# A nanobody against a Bacteroidota cytochrome c

We start with a nanobody that sits against its target, a cytochrome c from Bacteroidota, mainly through its CDR3 loop and the framework face beside it.

The target sequence: MKKVVVIFLVLSTYCAVAQTPKVLDGKGVYTQYCLPCHQEDGTGVPNLNPPLRKSDWVNGDRNRLIKVILEGLDEEIEVNGETYNRVMAAHSFLTDKQVADVLTYIRSNFGNTSDAIKEEEVKALRKKKP

The starting nanobody: QVQLVESGGGMVQPGGSLRLSCAASGFTISKGDSHWVRRAPGKGPEWVSTIKDKGGKTSYADSVEGRFTISRDNAKNTLYLQMNSLKPEDTALYYCAKDVELPYGPMQLYWGQGTQVTVSS

Backbone model:
């Protein structure tokens, strides 16, 4: 009998499912996805990437801020009186908790003192669940 | 695997010229916007110039407009900054920065290591 079925070994990928990567907290999400543009100190790059430090957007409308993370930004805006017209990509792949945690981190750091963003607020505004 | 390497910096007298290069590997230089950003001693980052992916439109900070020219050579996968009429105020570490689309994530900004430009009499 020469018909040995060798194909069944390809379907036995036993690893990866049991080894979930460490869940990022708010600072971790910032470091991985926000810091390259907004910098370690939240100052951004003047005339290129807006500041998060003492930002009227960060401390302003909560729903607008959540939507910027979920949907991105592709329009001219004014931050602390300065105009920015740079595309910010959507981060809709982040969980509701991760969005809430990174926004809470931003709103309590960089000279900001705004209150936390709750996971439920993000859930209410997300159009498509991840 | 994405890598940006700046070169072409050095010392020059006021009024001189330099051309900076930024060699890209692991992606195509023409996809996504490309930027030059500089850091003067003891100062934060200052945007210098952008060349856009679509249409290749260029823009410059007021402090360098008319003196600096950003360009790219797609065949060499390289970004350039031609700097003319250099002033002592242009002394800085110059970085190229590149918007790169990741396969399973958002567009991110990648930075080179920088090349030093020193303008002194």
């Amino acid at each position: 009998m020469k018909k040995v079925v060798v194909i069944f070994l390809v379907l036995s990928t036993y690893c990866a499912v049991a080894q979930t990567p460490k869940v990022l907290d708010g600072k971790g999400v910032y470091t991985q996805y926000c810091l390259p543009c907004h910098q370690e100190d939240g100052t951004g790059v003047p005339n290129l990437n807006p500041p998060l430090r003492k930002s009227d957007w960060v401390n302003g409308d909560r729903n607008r801020l959540i939507k910027v993370i979920l949907e991105g930004l592709d329009e001219e805006i004014e931050v602390n009186g300065e105009t920015y017209n740079r595309v910010m990509a959507a981060h809709s792949f982040l969980t509701d908790k991760q969005v809430a945690d990174v926004l809470t981190y931003i709103r309590s750091n960089f000279g900001n003192t705004s209150d936390a963003i709750k996971e439920e607020e993000v859930k209410a505004l997300r159009k498509k669940k991840p | 695997q994405v890598q940006l390497v700046e070169s072409g910096g050095g010392m020059v007298q006021p009024g001189g010229s330099l051309r900076l290069s930024c060699a890209a590997s692991g992606f195509t230089i023409s996809k996504g916007d490309s930027h030059w950003v500089r850091r003067a001693p003891g100062k934060g980052p200052e945007w210098v110039s952008t060349i856009k992916d679509k249409g290749g439109k260029t823009s410059y900070a007021d402090s360098v407009e008319g003196r600096f020219t950003i360009s790219r050579d797609n065949a060499k996968n390289t970004l350039y900054l031609q700097m003319n009429s250099l002033k002592p105020e242009d002394t800085a570490l110059y970085y190229c920065a590149k918007d790169v689309e990741l396969p399973y994530g958002p567009m991110q900004l990648y930075w080179g290591q920088g090349t030093q430009v020193t303008v002194s009499s």

Residues are numbered sequentially along each chain, without an antibody numbering scheme. Every structure and every effect on binding here is a computer prediction, not a measurement.

In the binder's framework, Val37, Pro45 and Trp111 gather around target Val45. Binder Trp47 lies against target Asn47 and Leu48, while binder Arg39 and Trp111 hydrogen-bond to target Gln39 and the Pro36 backbone, respectively. Target Arg86 is held by binder His35 and Asp99. Further along CDR3, Pro106 meets target His91 and Phe93, and Gln108 and Leu109 face the target's helical stretch from Gln32 to Cys37.

Each variant is made from, and compared with, the best binder so far, which we call the parent sequence.

Variant 1. Thr28Ala changes a CDR1 residue with no lasting target contact. The edit is predicted to be harmless, but offers no gain, so the parent sequence stays. Alanine makes no steady contact either, which probably explains the indifference.

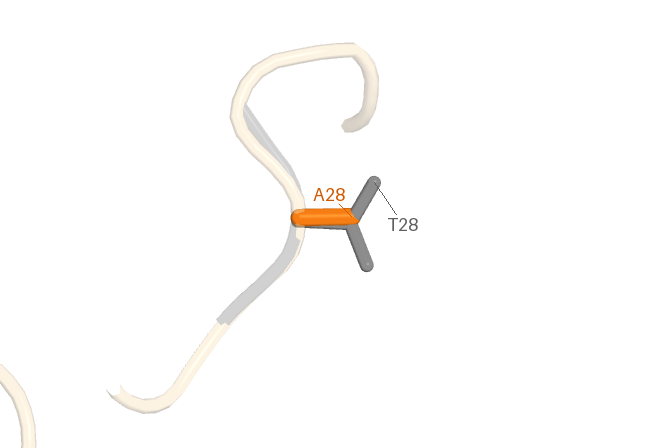
Thr28Ala, with the old side chain gray and the new one orange; target residues, blue in these close-ups, are too distant to appear. In every panel, a dashed line is a polar contact in that particular model; only those that persist from model to model count as bonds in the text.

Variant 2. Gly55Ser alters a CDR2 position off the interface, and Leu109Met replaces the CDR3 side chain resting on target Pro36 and Cys37. Predicted affinity rises, and both edits enter the parent sequence. Ser55 stays out of contact, while Met109 touches the same pair as leucine. Its flexible, unbranched chain may fit them better, though we cannot separate the two edits.

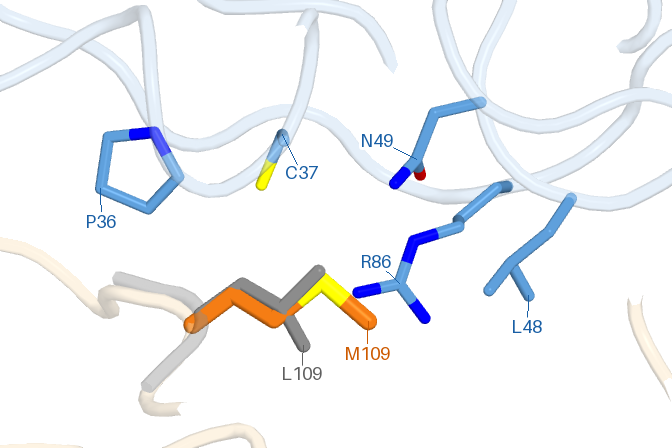
Leu109Met beside target Pro36, Cys37, Leu48, Asn49 and Arg86.

Variant 3. Met109Tyr puts an aromatic ring where methionine meets target Pro36 and Cys37. Predicted affinity falls sharply, and we keep methionine. No reliable binding arrangement emerges, perhaps because the rigid ring is too bulky for this spot.

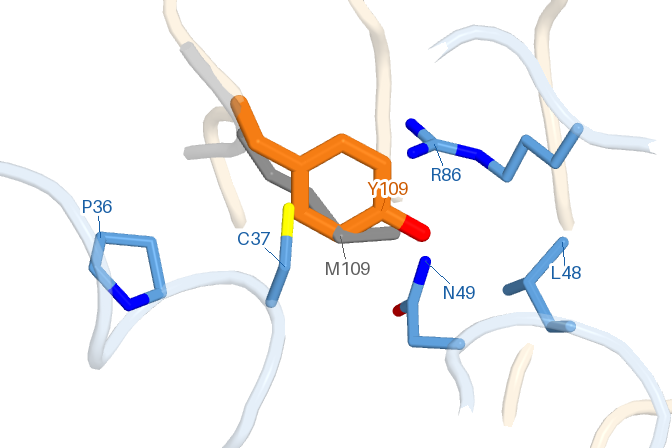
Met109Tyr with target Pro36, Cys37, Leu48, Asn49 and Arg86.

Variant 4. Pro106Thr and Gln108Trp come together in CDR3. The proline rests on target Phe93; the glutamine touches target Tyr33 and hydrogen-bonds to the Gln32 backbone. The pair is predicted to be very harmful and is dropped. Thr106 still meets Phe93, and Trp108 spreads over target Gln32, Tyr33 and Pro36 without the hydrogen bond. Losing that bond, or proline's stiffness, may outweigh the added packing.

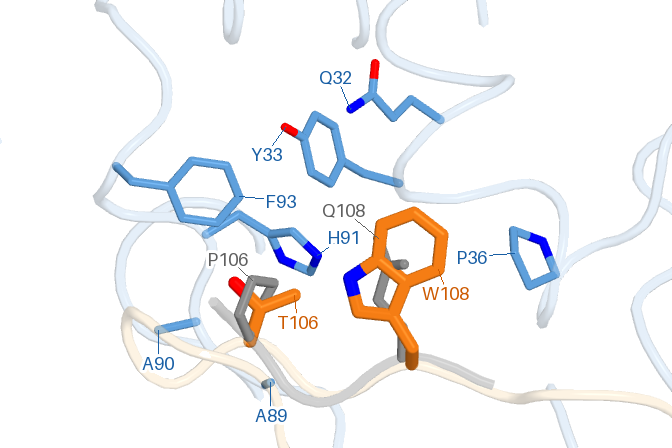
Pro106Thr and Gln108Trp among target residues including Gln32, Tyr33, Pro36 and Phe93.

Variant 5. Here we combine Asp53Gly, at a CDR2 position without steady contact, Met107Pro, where CDR3 grazes target Ala89, and Met109Leu, over target Pro36 and Cys37. Together they are expected to reduce affinity greatly, so none is kept. The contacts are essentially unchanged and do not explain the loss; glycine and proline might disturb the shapes of their loops.

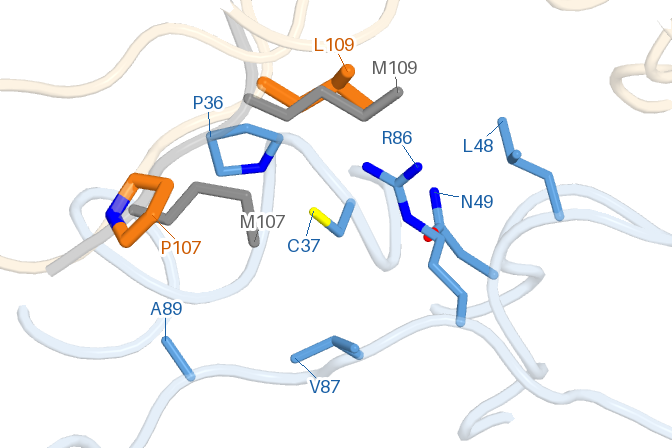
Met109Leu and Met107Pro near target residues including Pro36, Cys37 and Ala89.

Variant 6. Tyr110Phe removes a hydroxyl from a CDR3 residue that does not steadily engage the target. Predicted affinity holds about level, and the parent sequence stands. Phenylalanine finds no partner either, so the hydroxyl seems dispensable here.

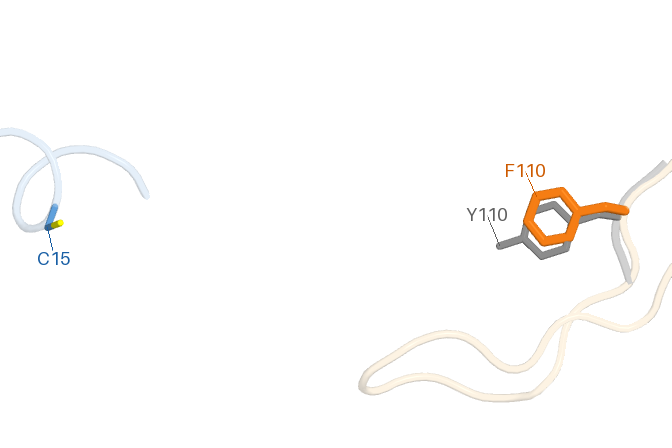
Tyr110Phe with target Cys15.

Variant 7. Asp99Ser, Pro106Glu and Met109Thr change the residues that, respectively, form a salt bridge with target Arg86, lean on Phe93, and cover Pro36 and Cys37. The set is predicted to impair binding severely and is discarded. The nanobody can no longer be placed with confidence, plausibly because a charge pair and two nonpolar contacts are disturbed at once.

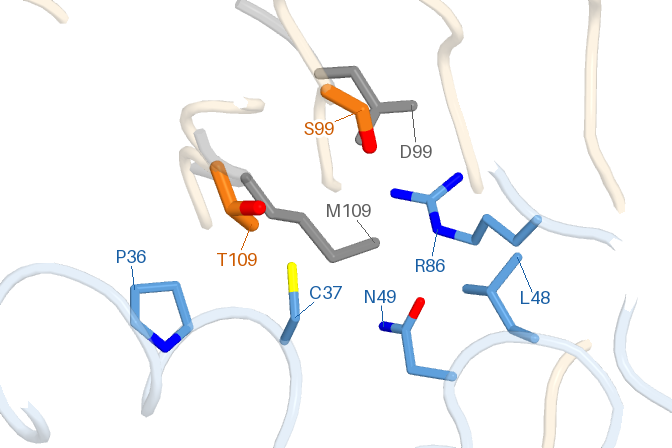
Met109Thr and Asp99Ser, overlaid on the parent's pose, near target residues including Pro36, Cys37 and Arg86.

Variant 8. Asp99Tyr swaps the salt-bridge partner of target Arg86 for a large, neutral aromatic. This is expected to enhance affinity, and it joins the parent sequence. Tyr99 lies against target Val87 and hydrogen-bonds to the Ala89 backbone. Binder Met107 also settles onto Ala89, while binder His35 loses its bond to Arg86. A closer fit along this target loop appears to be worth more than holding the arginine.

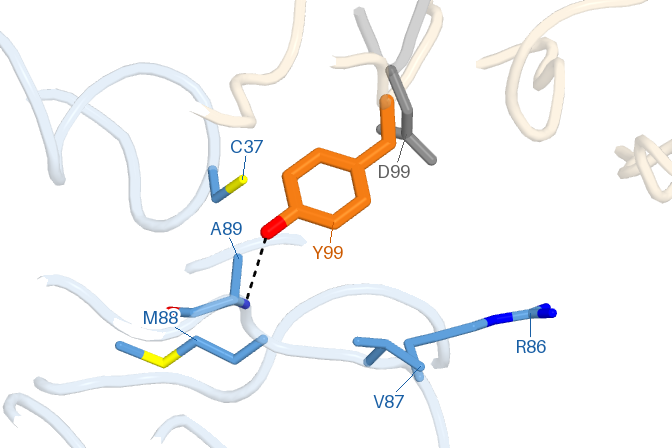
Asp99Tyr beside target Cys37 and the loop from Arg86 to Ala89.

Variant 9. Tyr99Asp takes the tyrosine away from target Val87 and Ala89, and Met107Ile branches the side chain lying on Ala89. Predicted affinity falls, and neither edit is retained. Binder Asp99 and His35 regain target Arg86, but Ile107 only brushes Ala89. The looser contact around that alanine is the likely cost.

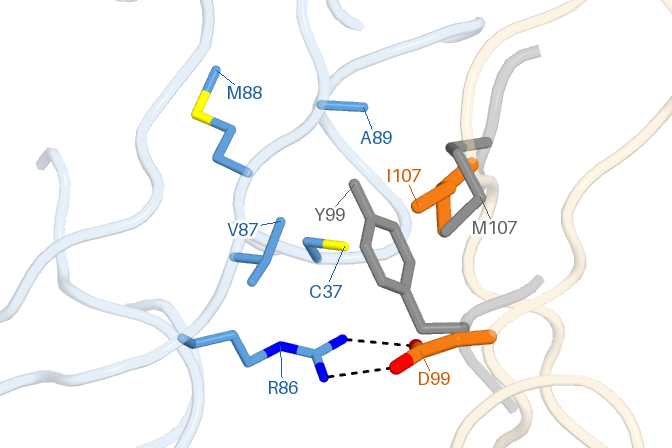
Tyr99Asp and Met107Ile with target Cys37 and Arg86 through Ala89.

Variant 10. Tyr99Met replaces the same tyrosine at target Val87 and Ala89, while Gln108Ile replaces the glutamine bonded to the target's Gln32 backbone. The combination is predicted to be harmful, so we leave it. Met99 merely grazes target Cys37, and Ile108 rests on target Tyr33. Binder Trp47 gains target Arg86, but binder Val37 and Met109 lose target Val45 and Pro36, respectively. Neither new side chain can replace the lost hydrogen bonds, which may account for the decline.

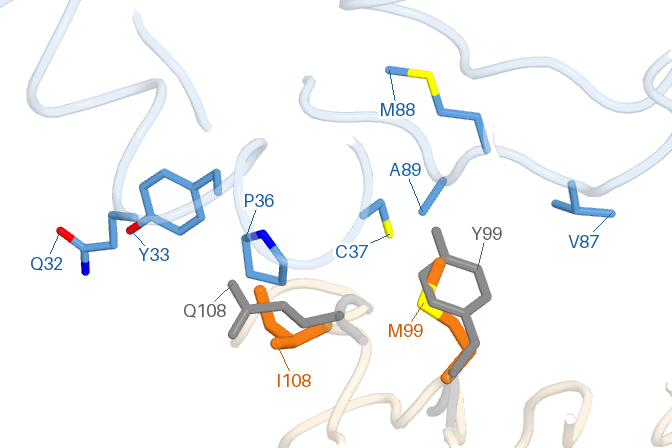
Tyr99Met and Gln108Ile among target residues including Gln32, Tyr33, Cys37 and Ala89.

Variant 11. Met109Lys brings a positive charge to the position covering target Pro36 and Cys37. A steep fall in predicted affinity follows, and methionine stays. There is no dependable pose to inspect. Since lysine is also long and flexible, the cost of burying its charge is a reasonable suspect.

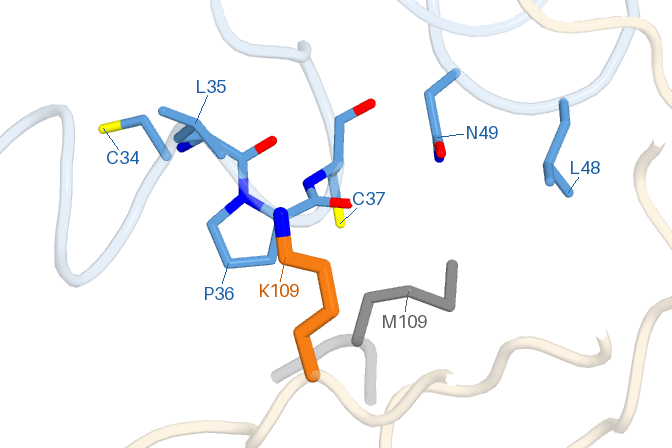
Met109Lys, overlaid on the parent's pose, near target residues including Pro36, Cys37 and Leu48.

Variant 12. Ser59Met changes a CDR2 residue that skims target Arg86, and Tyr99Asp removes the ring at target Val87 and Ala89. This is predicted to impair binding, leaving the parent sequence as it is. Met59 finds no steady contact. Binder Asp99 and His35 return to Arg86, while binder Met107 leaves Ala89, again suggesting that the salt bridge is the poorer bargain.

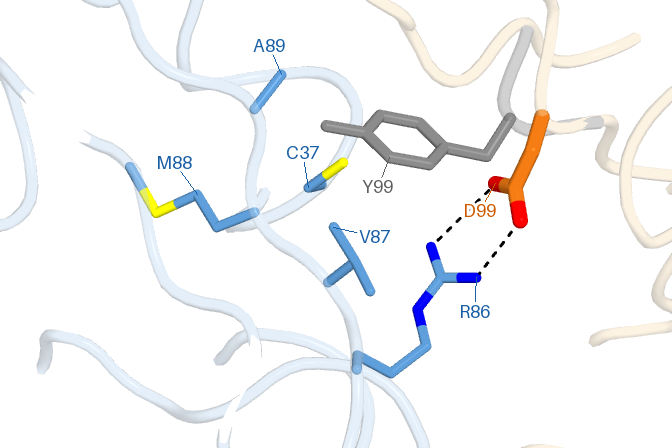
Tyr99Asp beside target Cys37 and Arg86 through Ala89.

Variant 13. Tyr99Phe deletes only the hydroxyl from the residue that touches target Val87 and bonds to the Ala89 backbone. The edit is expected to reduce affinity greatly and is not kept. Phe99 lies against both residues but makes no hydrogen bond, so the hydroxyl probably anchors the ring. The contacts do not explain why this costs more than the variants carrying aspartate or methionine here.

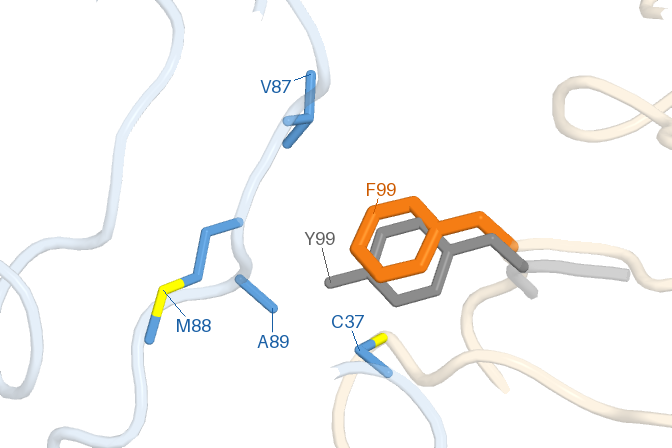
Tyr99Phe with target Cys37, Val87, Met88 and Ala89.

Variant 14. Gln108Ile now comes alone, replacing the amide bonded to the target's Gln32 backbone. It is predicted to be very harmful, and glutamine remains. Ile108 meets target Tyr33, while binder Tyr99 loses its bond to target Ala89 and binder Met109 slips off target Pro36. Glutamine may therefore help position the whole loop. Why the loss was milder alongside Tyr99Met is unclear.

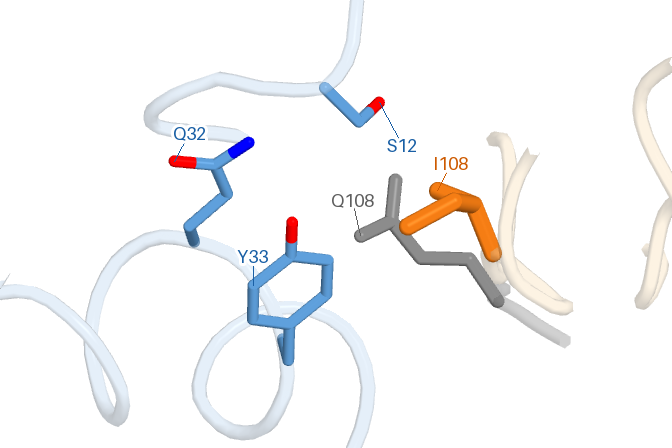
Gln108Ile with target Ser12, Gln32 and Tyr33.

Variant 15. Thr28Ala and Ser30Asp in CDR1 accompany Gly105Glu in CDR3, all at positions lacking steady target contact. The trio is predicted to improve binding and passes into the parent sequence. The new residues make no steady contacts to explain this. Added negative charge or a less flexible CDR3 might contribute; Thr28Ala made little difference alone in an earlier parent.

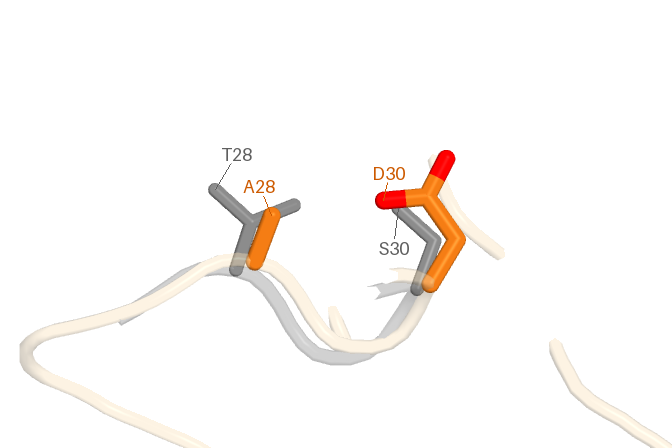
Thr28Ala and Ser30Asp, with no target residue near enough to draw.

Variant 16. Met107Tyr, Gln108Phe and Met109Tyr make three neighbors aromatic. The old residues respectively touch target Ala89, bond to the Gln32 backbone while leaning on Pro36, and cover Pro36 and Cys37. Predicted affinity falls a long way, and the edits are set aside. No trustworthy pose results. Crowding is plausible, and Met109Tyr alone already had a similar effect.

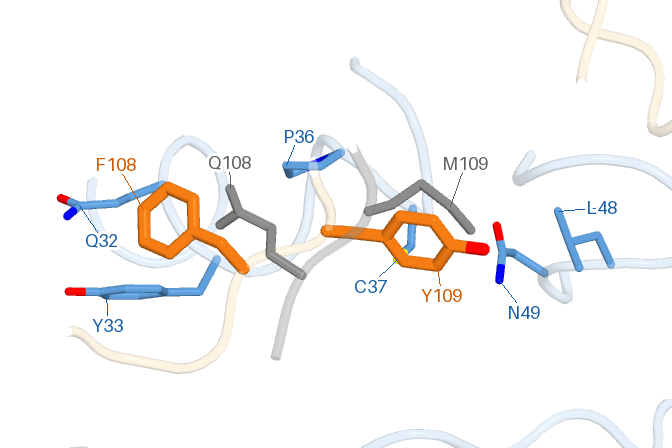
Met109Tyr and Gln108Phe near target residues including Gln32, Tyr33, Pro36 and Cys37.

Variant 17. Tyr99Arg places a long, positive side chain where tyrosine bonds to the target's Ala89 backbone. It is predicted to impair binding severely, so tyrosine stays. The complex has no convincing arrangement, possibly because the new charge is repelled by nearby target Arg86.

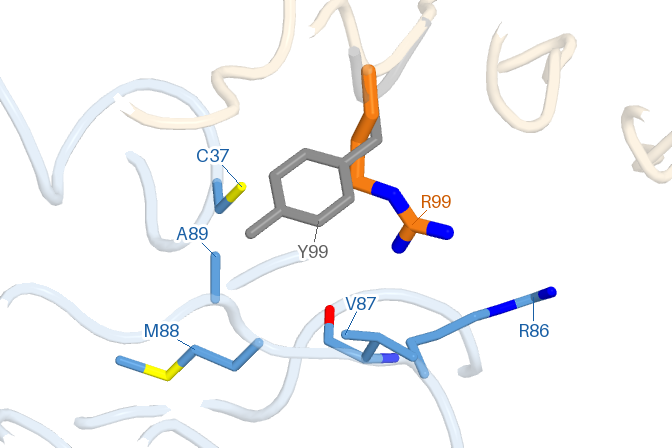
Tyr99Arg, overlaid on the parent's pose, beside target Cys37 and Arg86 through Ala89.

The best design overall is variant 15, carrying Thr28Ala, Ser30Asp, Gly55Ser, Asp99Tyr, Gly105Glu and Leu109Met. Its predicted binding is far better than that of the starting design, although confidence in the modelled interface is only moderate.

Its sequence: QVQLVESGGGMVQPGGSLRLSCAASGFAIDKGDSHWVRRAPGKGPEWVSTIKDKSGKTSYADSVEGRFTISRDNAKNTLYLQMNSLKPEDTALYYCAKYVELPYEPMQMYWGQGTQVTVSS

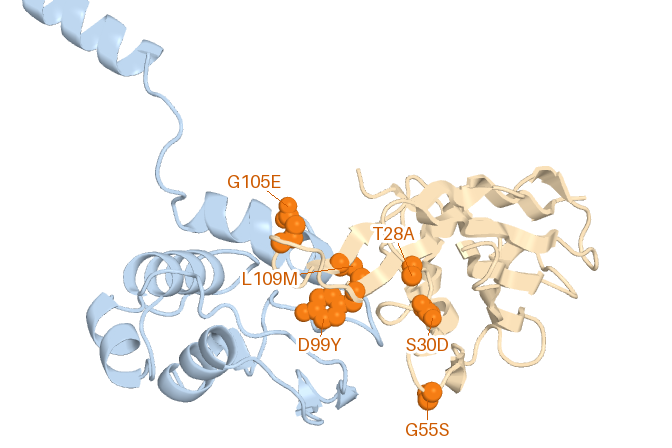
The whole final complex, with the target pale blue, the binder pale orange, and side chains that differ from the start as orange spheres.

So what does this target want? The predictions favor a largely nonpolar surface pinned by hydrogen bonds to the target's backbone. At binder position 99 they favor tyrosine, bonded to target Ala89, even at the price of a salt bridge. At 108 they favor glutamine, bonded to target Gln32. At 109 they favor a medium-sized nonpolar side chain over target Pro36 and Cys37, with methionine's edge over leucine unproven.

Around these, binder Pro106 meets target Tyr33 and Phe93, and binder Met107 meets target Ala89, though neither was edited alone. Binder His35, Val37, Pro45 and Trp47 hold the target loop from Val45 to Leu48, and binder Trp111 bonds to the target's Pro36 backbone; these were never varied.

The predictions argue against lysine or tyrosine at binder position 109, arginine at 99, and nonpolar replacements at 99 or 108 that give up a hydrogen bond to the target's backbone.